Scientist: This site asks an antibody to cover exposed hydrophobic side chains while also satisfying the charges and backbone groups around them. What are we working with?

Colleague: The target is the autoproteolytic subunit of translesion error-prone DNA polymerase V from a Dadabacteria bacterium. Every structure and binding change here is a computed prediction, with no laboratory measurement behind it.

Scientist: Each chain is numbered sequentially. The target is: MRVSEIGVLDPSYNISLPLAKVRIPCGTGFPSPADDYLEERLDLNKLLIKHPAATYYARAEGDSMTGAGIFPGDILIVDKAIDEIRDRVIVAWLNGEFLVKRYYIDNRLGKVYLVSENPKYYPQEITPEMDFMIWGVVTYNIHKL

The starting antibody Fv is: VH: EVQLQESGPSLVKPSQTLSLTCSVTGDLLTHEPWSWIRKFPGNKLEYMGYIRNKTKAFYHPSLKSRISITRDTSKNQHYLQLSSVTTEDTATYYCANYNLKYWGEGTLVTVSA VL: DIVLTQSPATLSVTPGDSVSLSCRASQSVGTELHWYQQKSHESPRLLIKYVDILRSGIPSRFSGSGSGTDFTLSINSVETEDFGMYFCQQSLSRLFTFGGGTKLEIK

The two are predicted to dock like this:
């Protein structure tokens, strides 16, 4: 999965949204209007942006991560300040391209792989000859229905 | 836990080549860049450069004619060579990863006749 | 080269005092500014990355602020273990540069 766009977030723009604290059953009506259950407020910037100084957005392209719930055109929230990258979905630079993959270390073999979350694609072993750098960790995706 | 350890001679004569080894243990040798930094007497830190892969290195412009950083991934080691040293190259030399989160213990190299 | 100027050069305090250390950049570095502590006979230790993000395990008495060219490291209620050298470092350029350091010493 490739990245078609990278940009900065504006955490200074705050919008508090009502949060319903009740389970909304699928396929049935409400027992009462949803506004009767709104007890909290949610600011999506505060939810999505843990490290404002190090958080960016990226737009996903292609289908190699659909098994992780990431689809073409999704907006990814990317945090450069996260150091724990093992088994995380990352944005990486590899041989001239920004890619979205899962970072996997095979400790037994001492090898690093960029893994797709789609059975159509094979893992990419990262070798010392490759131009590779981890850019950031994907924490959320925003998928338009 | 990632651990880094510098090794090499502590005394080098002027005009010789300073050669240091950084050994990495406790995790896989990552494919991120690995760095060399030195601290002069008087607490001045200088970033010397990094090695990103076998052929991709970046060097401080003032050192470019004298410095070589190389790596051997099979040994989890990377190497610093600084040629034509003078007494002004006396410093404590550190290896580190690219984002400077992990540092070696440092090794003092004195350049003296 | 992006020059980082730290002030003061030396700061003498009593444990329990609160202090602020300044780092000024010769050009904007955005939020690519990091802080290190170095005690005698030890390697530099990353304290704060990206202006205000504490490294895991760093006490909450440390905090960072600023953006662009003016940055501050604050230590609320200095403890005896905090004495040593403090350096800022920028990563906007791949030629990383460090400030000249501030020595925090016991009064």
């Amino acid at each position: 999965m490739r990245v078609s766009e990278i940009g900065v977030l504006d955490p200074s723009y705050n919008i508090s949204l009502p949060l319903a604290k009740v389970r909304i059953p699928c396929g049935t009506g409400f027992p009462s209007p949803a506004d009767d259950y709104l007890e909290e407020r949610l600011d999506l910037n505060k939810l999505l942006i843990k490290h404002p100084a190090a958080t960016y957005y990226a737009r996903a392209e292609g289908d190699s991560m659909t098994g992780a719930g990431i689809f073409p055109g999704d907006i990814l929230i990317v945090d450069k300040a996260i150091d724990e990258i093992r088994d995380r979905v990352i944005v990486a630079w590899l041989n001239g391209e920004f890619l979205v993959k899962r970072y996997y270390i095979d400790n037994r073999l001492g090898k690093v792989y960029l893994v797709s979350e789609n059975p159509k694609y094979y893992p990419q072993e990262i070798t010392p000859e490759m131009d590779f750098m981890i850019w950031g960790v994907v924490t959320y995706n925003i998928h338009k229905l | 836990e990632v651990q880094l350890q510098e090794s090499g001679p502590s005394l080098v004569k002027p005009s010789q080549t300073l050669s240091l080894t950084c050994s990495v243990t406790g995790d896989l040798l990552t494919h991120e860049p690995w760095s060399w930094i030195r601290k002069f007497p008087g607490n001045k830190l200088e970033y010397m450069g990094y090695i990103r892969n076998k052929t991709k290195a970046f060097y401080h412009p003032s050192l470019k004619s004298r410095i070589s950083i190389t790596r051997d991934t099979s040994k989890n080691q990377h190497y610093l060579q600084l040629s034509s040293v003078t007494t002004e190259d006396t410093a404590t030399y550190y290896c580190a990863n690219y984002n400077l989160k992990y540092w070696g213990e440092g090794t003092l190299v004195t350049v003296s006749a | 080269d992006i020059v980082l100027t730290q002030s003061p050069a030396t700061l003498s305090v009593t444990p329990g005092d609160s202090v602020s250390l300044s780092c000024r950049a010769s050009q904007s570095v955005g939020t690519e500014l990091h802080w290190y502590q170095q005690k005698s006979h030890e390697s530099p230790r990353l304290l704060i990355k990206y202006v205000d993000i504490l490294r895991s395990g760093i006490p909450s008495r440390f905090s960072g602020s600023g953006s662009g060219t003016d940055f501050t490291l604050s230590i609320n209620s200095v403890e005896t273990e905090d004495f040593g050298m403090y350096f800022c470092q920028q990563s906007l350029s791949r030629l990383f540069t460090f400030g000249g350091g501030t020595k925090l010493e016991i009064k």

How do they meet?

Colleague: The heavy chain covers target V112, the stretch from I126 to M133, and D83. The light chain meets target H51, A53, A54, K80, A81 and D83. Each variant is compared with the baseline, the best design so far.

Scientist: How would you classify heavy H31->Y/N53->Y with light K49->Y/Y50->N: enhancing, neutral or detrimental?

Colleague: Strongly detrimental, by prediction. Heavy H31 in CDR-H1 lies against target V112, I126 to P128 and F132, and heavy N53 hydrogen-bonds to the target M130 backbone. Light K49 pairs with target D83, while light Y50 covers target A54, K80 and A81. The variant has no reliable pose, and no single mutation can be blamed. The baseline stays.

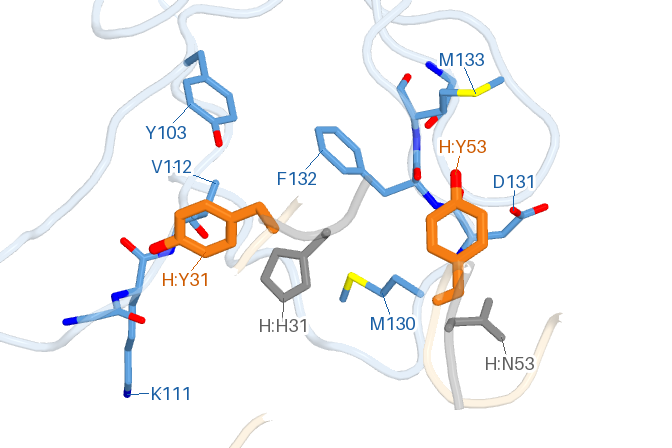
Heavy N53->Y/H31->Y overlaid on the starting pose near target V112, M130 and F132, with old side chains gray, new ones orange and target residues blue. Only one of the repeated predictions is pictured each time, with dashes for its possible hydrogen bonds; the description keeps to bonds found in a majority of the models.

Scientist: Is light T31->Y predicted to strengthen binding?

Colleague: No, it is predicted to weaken it, and is dropped. This CDR-L1 threonine rests against target A53 and hydrogen-bonds to its backbone. With tyrosine the pose becomes uncertain, perhaps because the ring cannot fit so close.

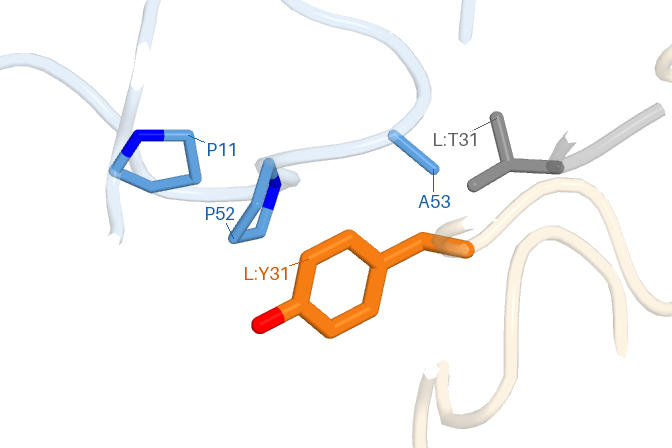
Light T31->Y with target P11, P52 and A53.

Scientist: Is weaker binding expected from heavy H31->Y with light L92->N?

Colleague: No, comparable binding is expected, so the baseline stands. Tyrosine retains only target V112 among the histidine's partners, and heavy D27 loses its salt bridge to target R86. Light position 92 in CDR-L3 makes no lasting contact either way. The histidine's broad contacts seem dispensable.

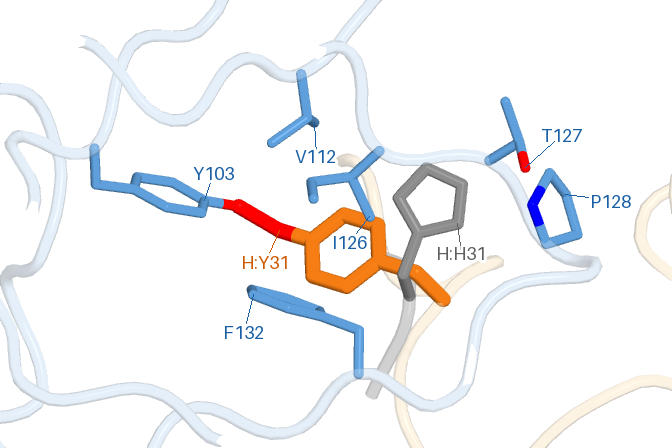
Heavy H31->Y with target V112, I126, P128 and F132.

Scientist: How would you classify heavy L29->I with light R55->Q?

Colleague: Neutral in the prediction, and neither is kept. These CDR-H1 and CDR-L2 positions have no stable target contact before or after. The bridge from heavy D27 to target R86 disappears again, apparently at little cost.

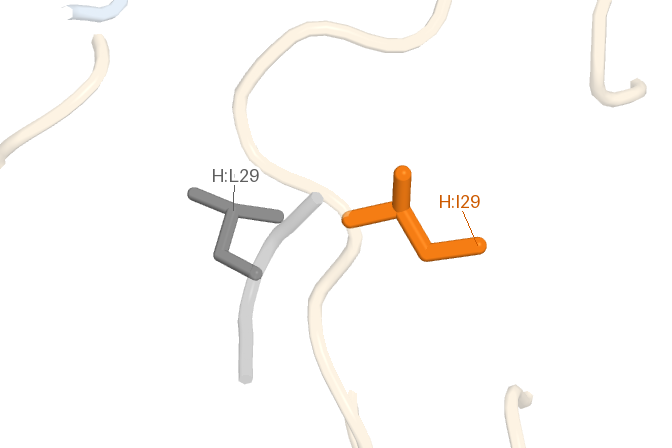
Heavy L29->I, with no target residue close enough to show.

Scientist: Is heavy L28->V/H31->D likely to help?

Colleague: No, predicted binding weakens, so both are discarded. Heavy L28 in CDR-H1 touches target G110, and the variant cannot be placed reliably. Valine may fall short, or aspartate may bury a charge beside target V112 and F132.

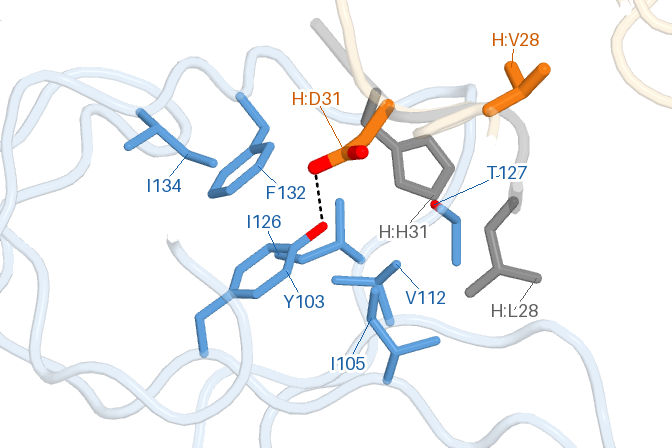
Heavy H31->D/L28->V with target I105, V112, I126 and F132.

Scientist: Would you expect heavy T30->I/H31->S to bind less well?

Colleague: No, better binding is expected, and this becomes the baseline. Heavy T30 had no lasting contact, but isoleucine reaches target V112 and P128. Serine only grazes target Y103, F132 and I134, and heavy framework R71 gains a hydrogen bond to the target P128 backbone. The smaller neighbour may let isoleucine take over the hydrophobic patch.

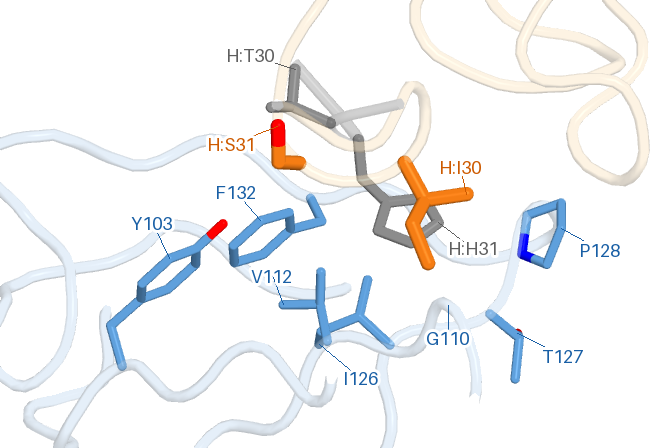
Heavy H31->S/T30->I with target Y103, V112, P128 and F132.

Scientist: Is heavy S31->L/K56->Y enhancing, neutral or detrimental?

Colleague: Predicted to be severely detrimental, so the baseline holds. Heavy S31 skims the patch, heavy K56 in CDR-H2 is just within reach of target D131, and the variant has no dependable pose. Leucine could crowd heavy I30, though tyrosine was tolerated here earlier. Losing a positive charge beside an aspartate could also hurt.

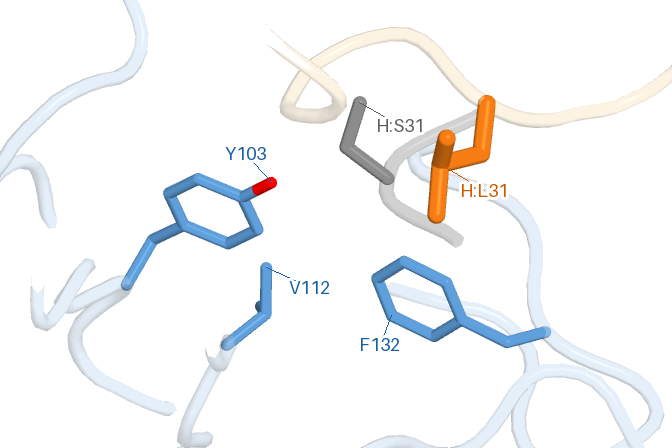
Heavy S31->L with target Y103, V112 and F132.

Scientist: Is heavy N53->S with light R55->Q predicted to strengthen binding?

Colleague: Yes, the prediction improves, and both carry forward. Serine in CDR-H2 gives up the hydrogen bond to target M130 and only brushes target P128 to M130. Light Q55 now grazes target D83, and heavy I30 extends onto target I126 and T127. Serine may let the loops settle closer, but its effect is not isolated.

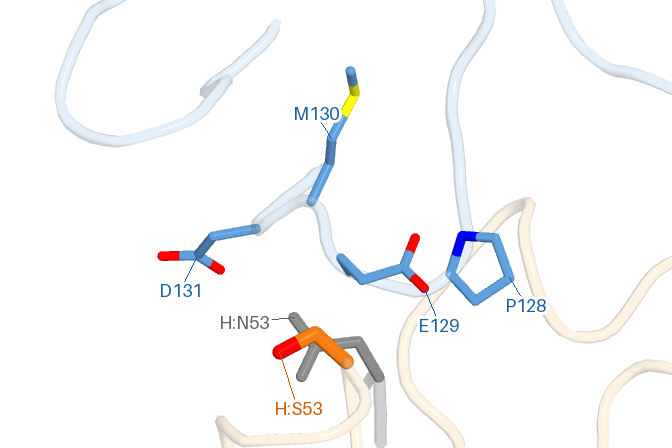
Heavy N53->S with target P128, E129, M130 and D131.

Scientist: Is weaker binding expected from heavy I30->T/Y98->F?

Colleague: Yes, weaker binding is predicted, and neither stays. Threonine keeps target P128 but loses V112, I126 and T127. Heavy L28 picks up target V112, and heavy K54 loses its salt bridge to target E129. Heavy position 98 in CDR-H3 meets target M133 with either ring, so the smaller, more polar threonine is the likelier cause.

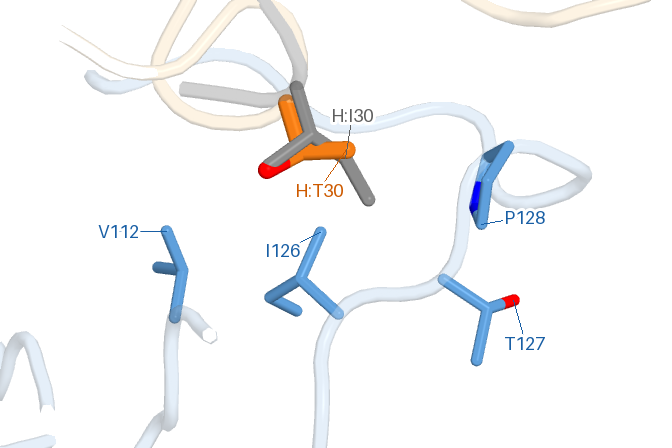
Heavy I30->T with target V112, I126, T127 and P128.

Scientist: How would you classify heavy I30->Q?

Colleague: Strongly detrimental in the prediction, and it is rejected. Glutamine trades the isoleucine's contacts for a hydrogen bond to the target G110 backbone, while heavy L28 gains target I105. This mutation comes alone, so it is good evidence that polar bonding does not replace hydrophobic packing here.

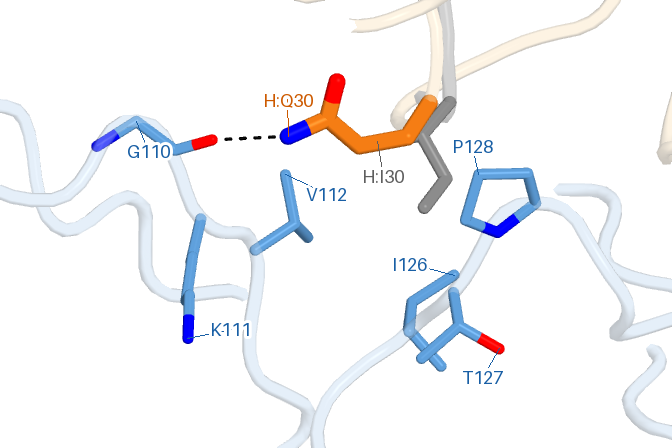
Heavy I30->Q with target G110, V112, I126 and P128.

Scientist: Is heavy L28->I/P33->I/S53->T with light E32->S predicted to improve binding?

Colleague: No, predicted binding falls sharply, and the baseline remains. In the baseline, heavy L28 meets target G110, heavy P33 meets target M133, heavy S53 skims the P128 loop, and light E32 pairs with target K80. The variant yields no trustworthy pose. Removing the proline's rigidity or the salt bridge are both plausible causes.

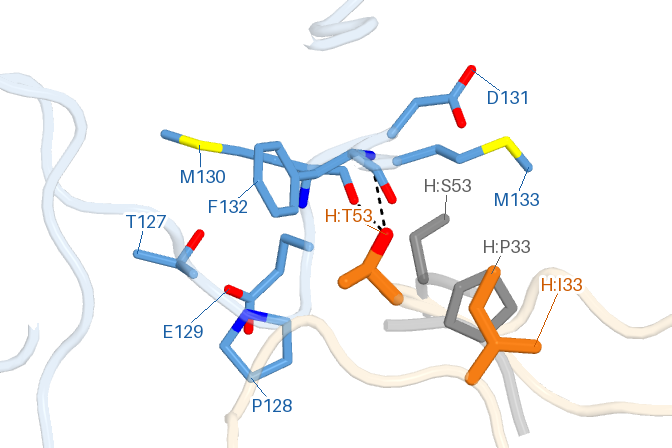
Heavy S53->T/P33->I with target P128, M130, D131 and M133.

Scientist: Would you expect heavy E32->Q to bind less well?

Colleague: No, stronger binding is expected, making it the baseline. The contacts do not explain this: neither side chain at this CDR-H1 position holds the target, and heavy K54 loses its bridge to target E129. Removing a negative charge may suit a site bearing D83, E129 and D131.

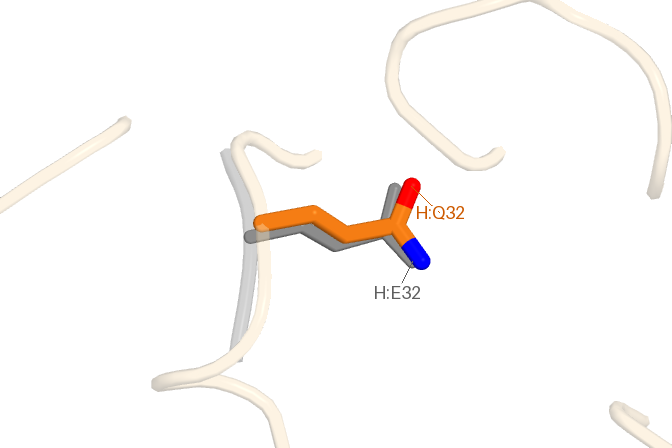
Heavy E32->Q, with no target residue near enough to draw.

Scientist: How would you classify heavy L29->I/K54->N/F58->I with light L92->N?

Colleague: Enhancing, by prediction, and all are kept. Heavy K54 in CDR-H2 only grazed target P128, whereas asparagine sits against it and forms a hydrogen bond between their backbones. Heavy K56 gains a salt bridge to target D131. The other mutated positions make no lasting contact, so a better-seated CDR-H2 is plausible, though no mutation earns sole credit.

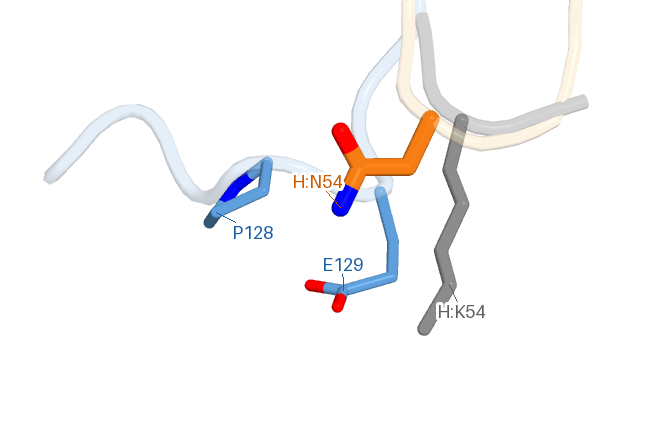
Heavy K54->N with target P128 and E129.

Scientist: Is heavy L28->R/T55->D predicted to strengthen binding?

Colleague: No, it is predicted to weaken it, and both are dropped. Leucine lies against target G110 and K111. Arginine loses K111, reaches target I105 and hydrogen-bonds to the G110 backbone. In CDR-H2, aspartate loses the threonine's faint contact with target E129. Either new charge may be repelled, arginine by target K111 or aspartate by E129.

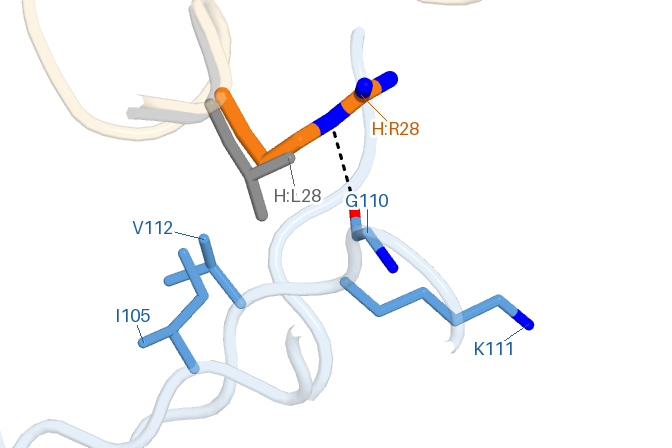
Heavy L28->R with target I105, G110, K111 and V112.

Scientist: Is weaker binding expected from heavy K101->R?

Colleague: No, similar binding is predicted, and lysine stays. At this CDR-H3 position both side chains lie against target D83 and form a salt bridge, suggesting that charge matters more than shape.

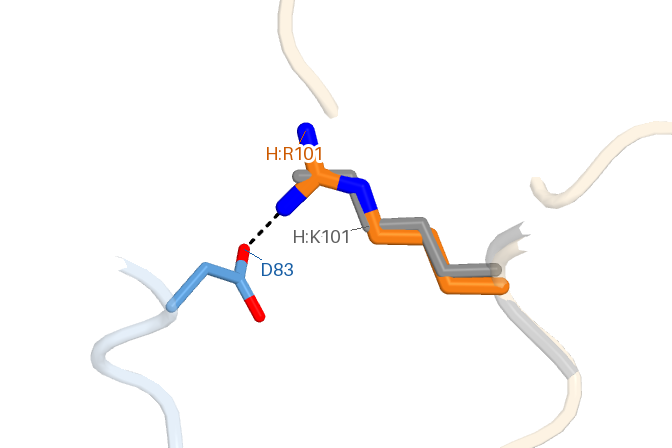
Heavy K101->R with target D83.

Scientist: Is heavy K101->Y with light K49->F enhancing, neutral or detrimental?

Colleague: Predicted to be strongly detrimental, so neither is kept. Both lysines' bridges to target D83 vanish, and tyrosine finds no lasting contact. Phenylalanine at the light framework position still touches target A81 but loses the hydrogen bond to its backbone. Heavy K56 also loses target D131. Leaving D83 without a charged partner probably explains much of the drop.

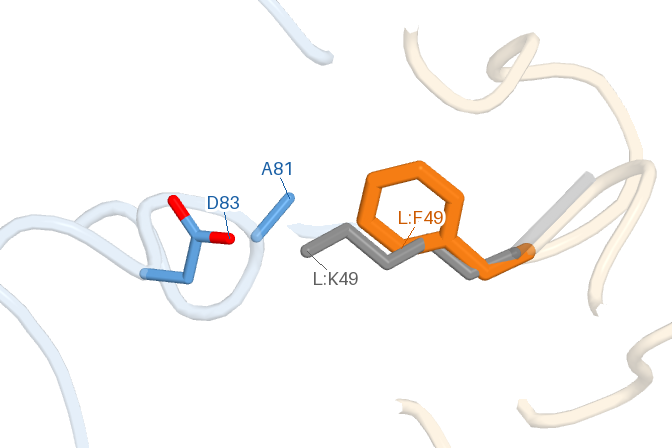
Light K49->F with target A81 and D83.

Scientist: Which design comes out best?

Colleague: The one carrying heavy L29->I/T30->I/H31->S/E32->Q/N53->S/K54->N/F58->I and light R55->Q/L92->N. It has a confidently modelled interface and is predicted to bind far better than the start.

Its sequence is: VH: EVQLQESGPSLVKPSQTLSLTCSVTGDLIISQPWSWIRKFPGNKLEYMGYIRSNTKAIYHPSLKSRISITRDTSKNQHYLQLSSVTTEDTATYYCANYNLKYWGEGTLVTVSA VL: DIVLTQSPATLSVTPGDSVSLSCRASQSVGTELHWYQQKSHESPRLLIKYVDILQSGIPSRFSGSGSGTDFTLSINSVETEDFGMYFCQQSNSRLFTFGGGTKLEIK

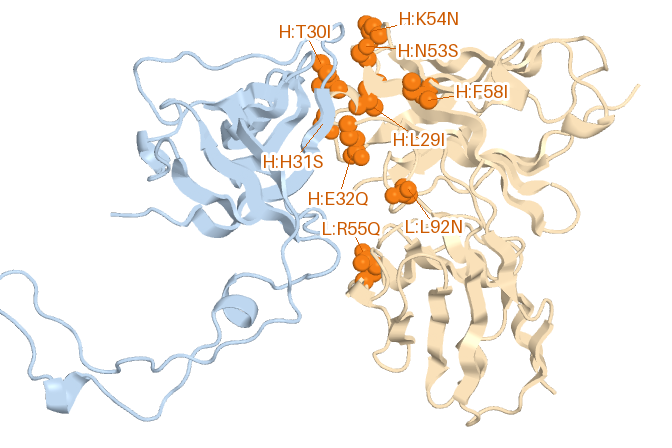
The final complex, with the target pale blue, the binder pale orange and side chains that differ from the start as orange spheres.

Scientist: So what does this target want from a binder?

Colleague: The predictions favor a hydrophobic side chain, here isoleucine, at heavy 30 against target V112 and I126 to P128, with small serines at heavy 31 and 53. Heavy N54 and R71 hydrogen-bond to the target P128 backbone, heavy L28 covers target G110 and K111, and heavy P33 and Y98 meet target M133.

Around that packing, they favor complementary charges: heavy R52 and K56 for target D131, light K49 and a lysine or arginine at heavy 101 for target D83, and light E32 for target K80. Light T31 and Y50 hold the surface around target A53.

They disfavor polar residues at heavy 30, a bulky ring at light 31, glutamate at heavy 32, and swapping both lysines at target D83 for aromatics. Acids at heavy 31 or 55 are also suspect, though each appears only alongside another mutation.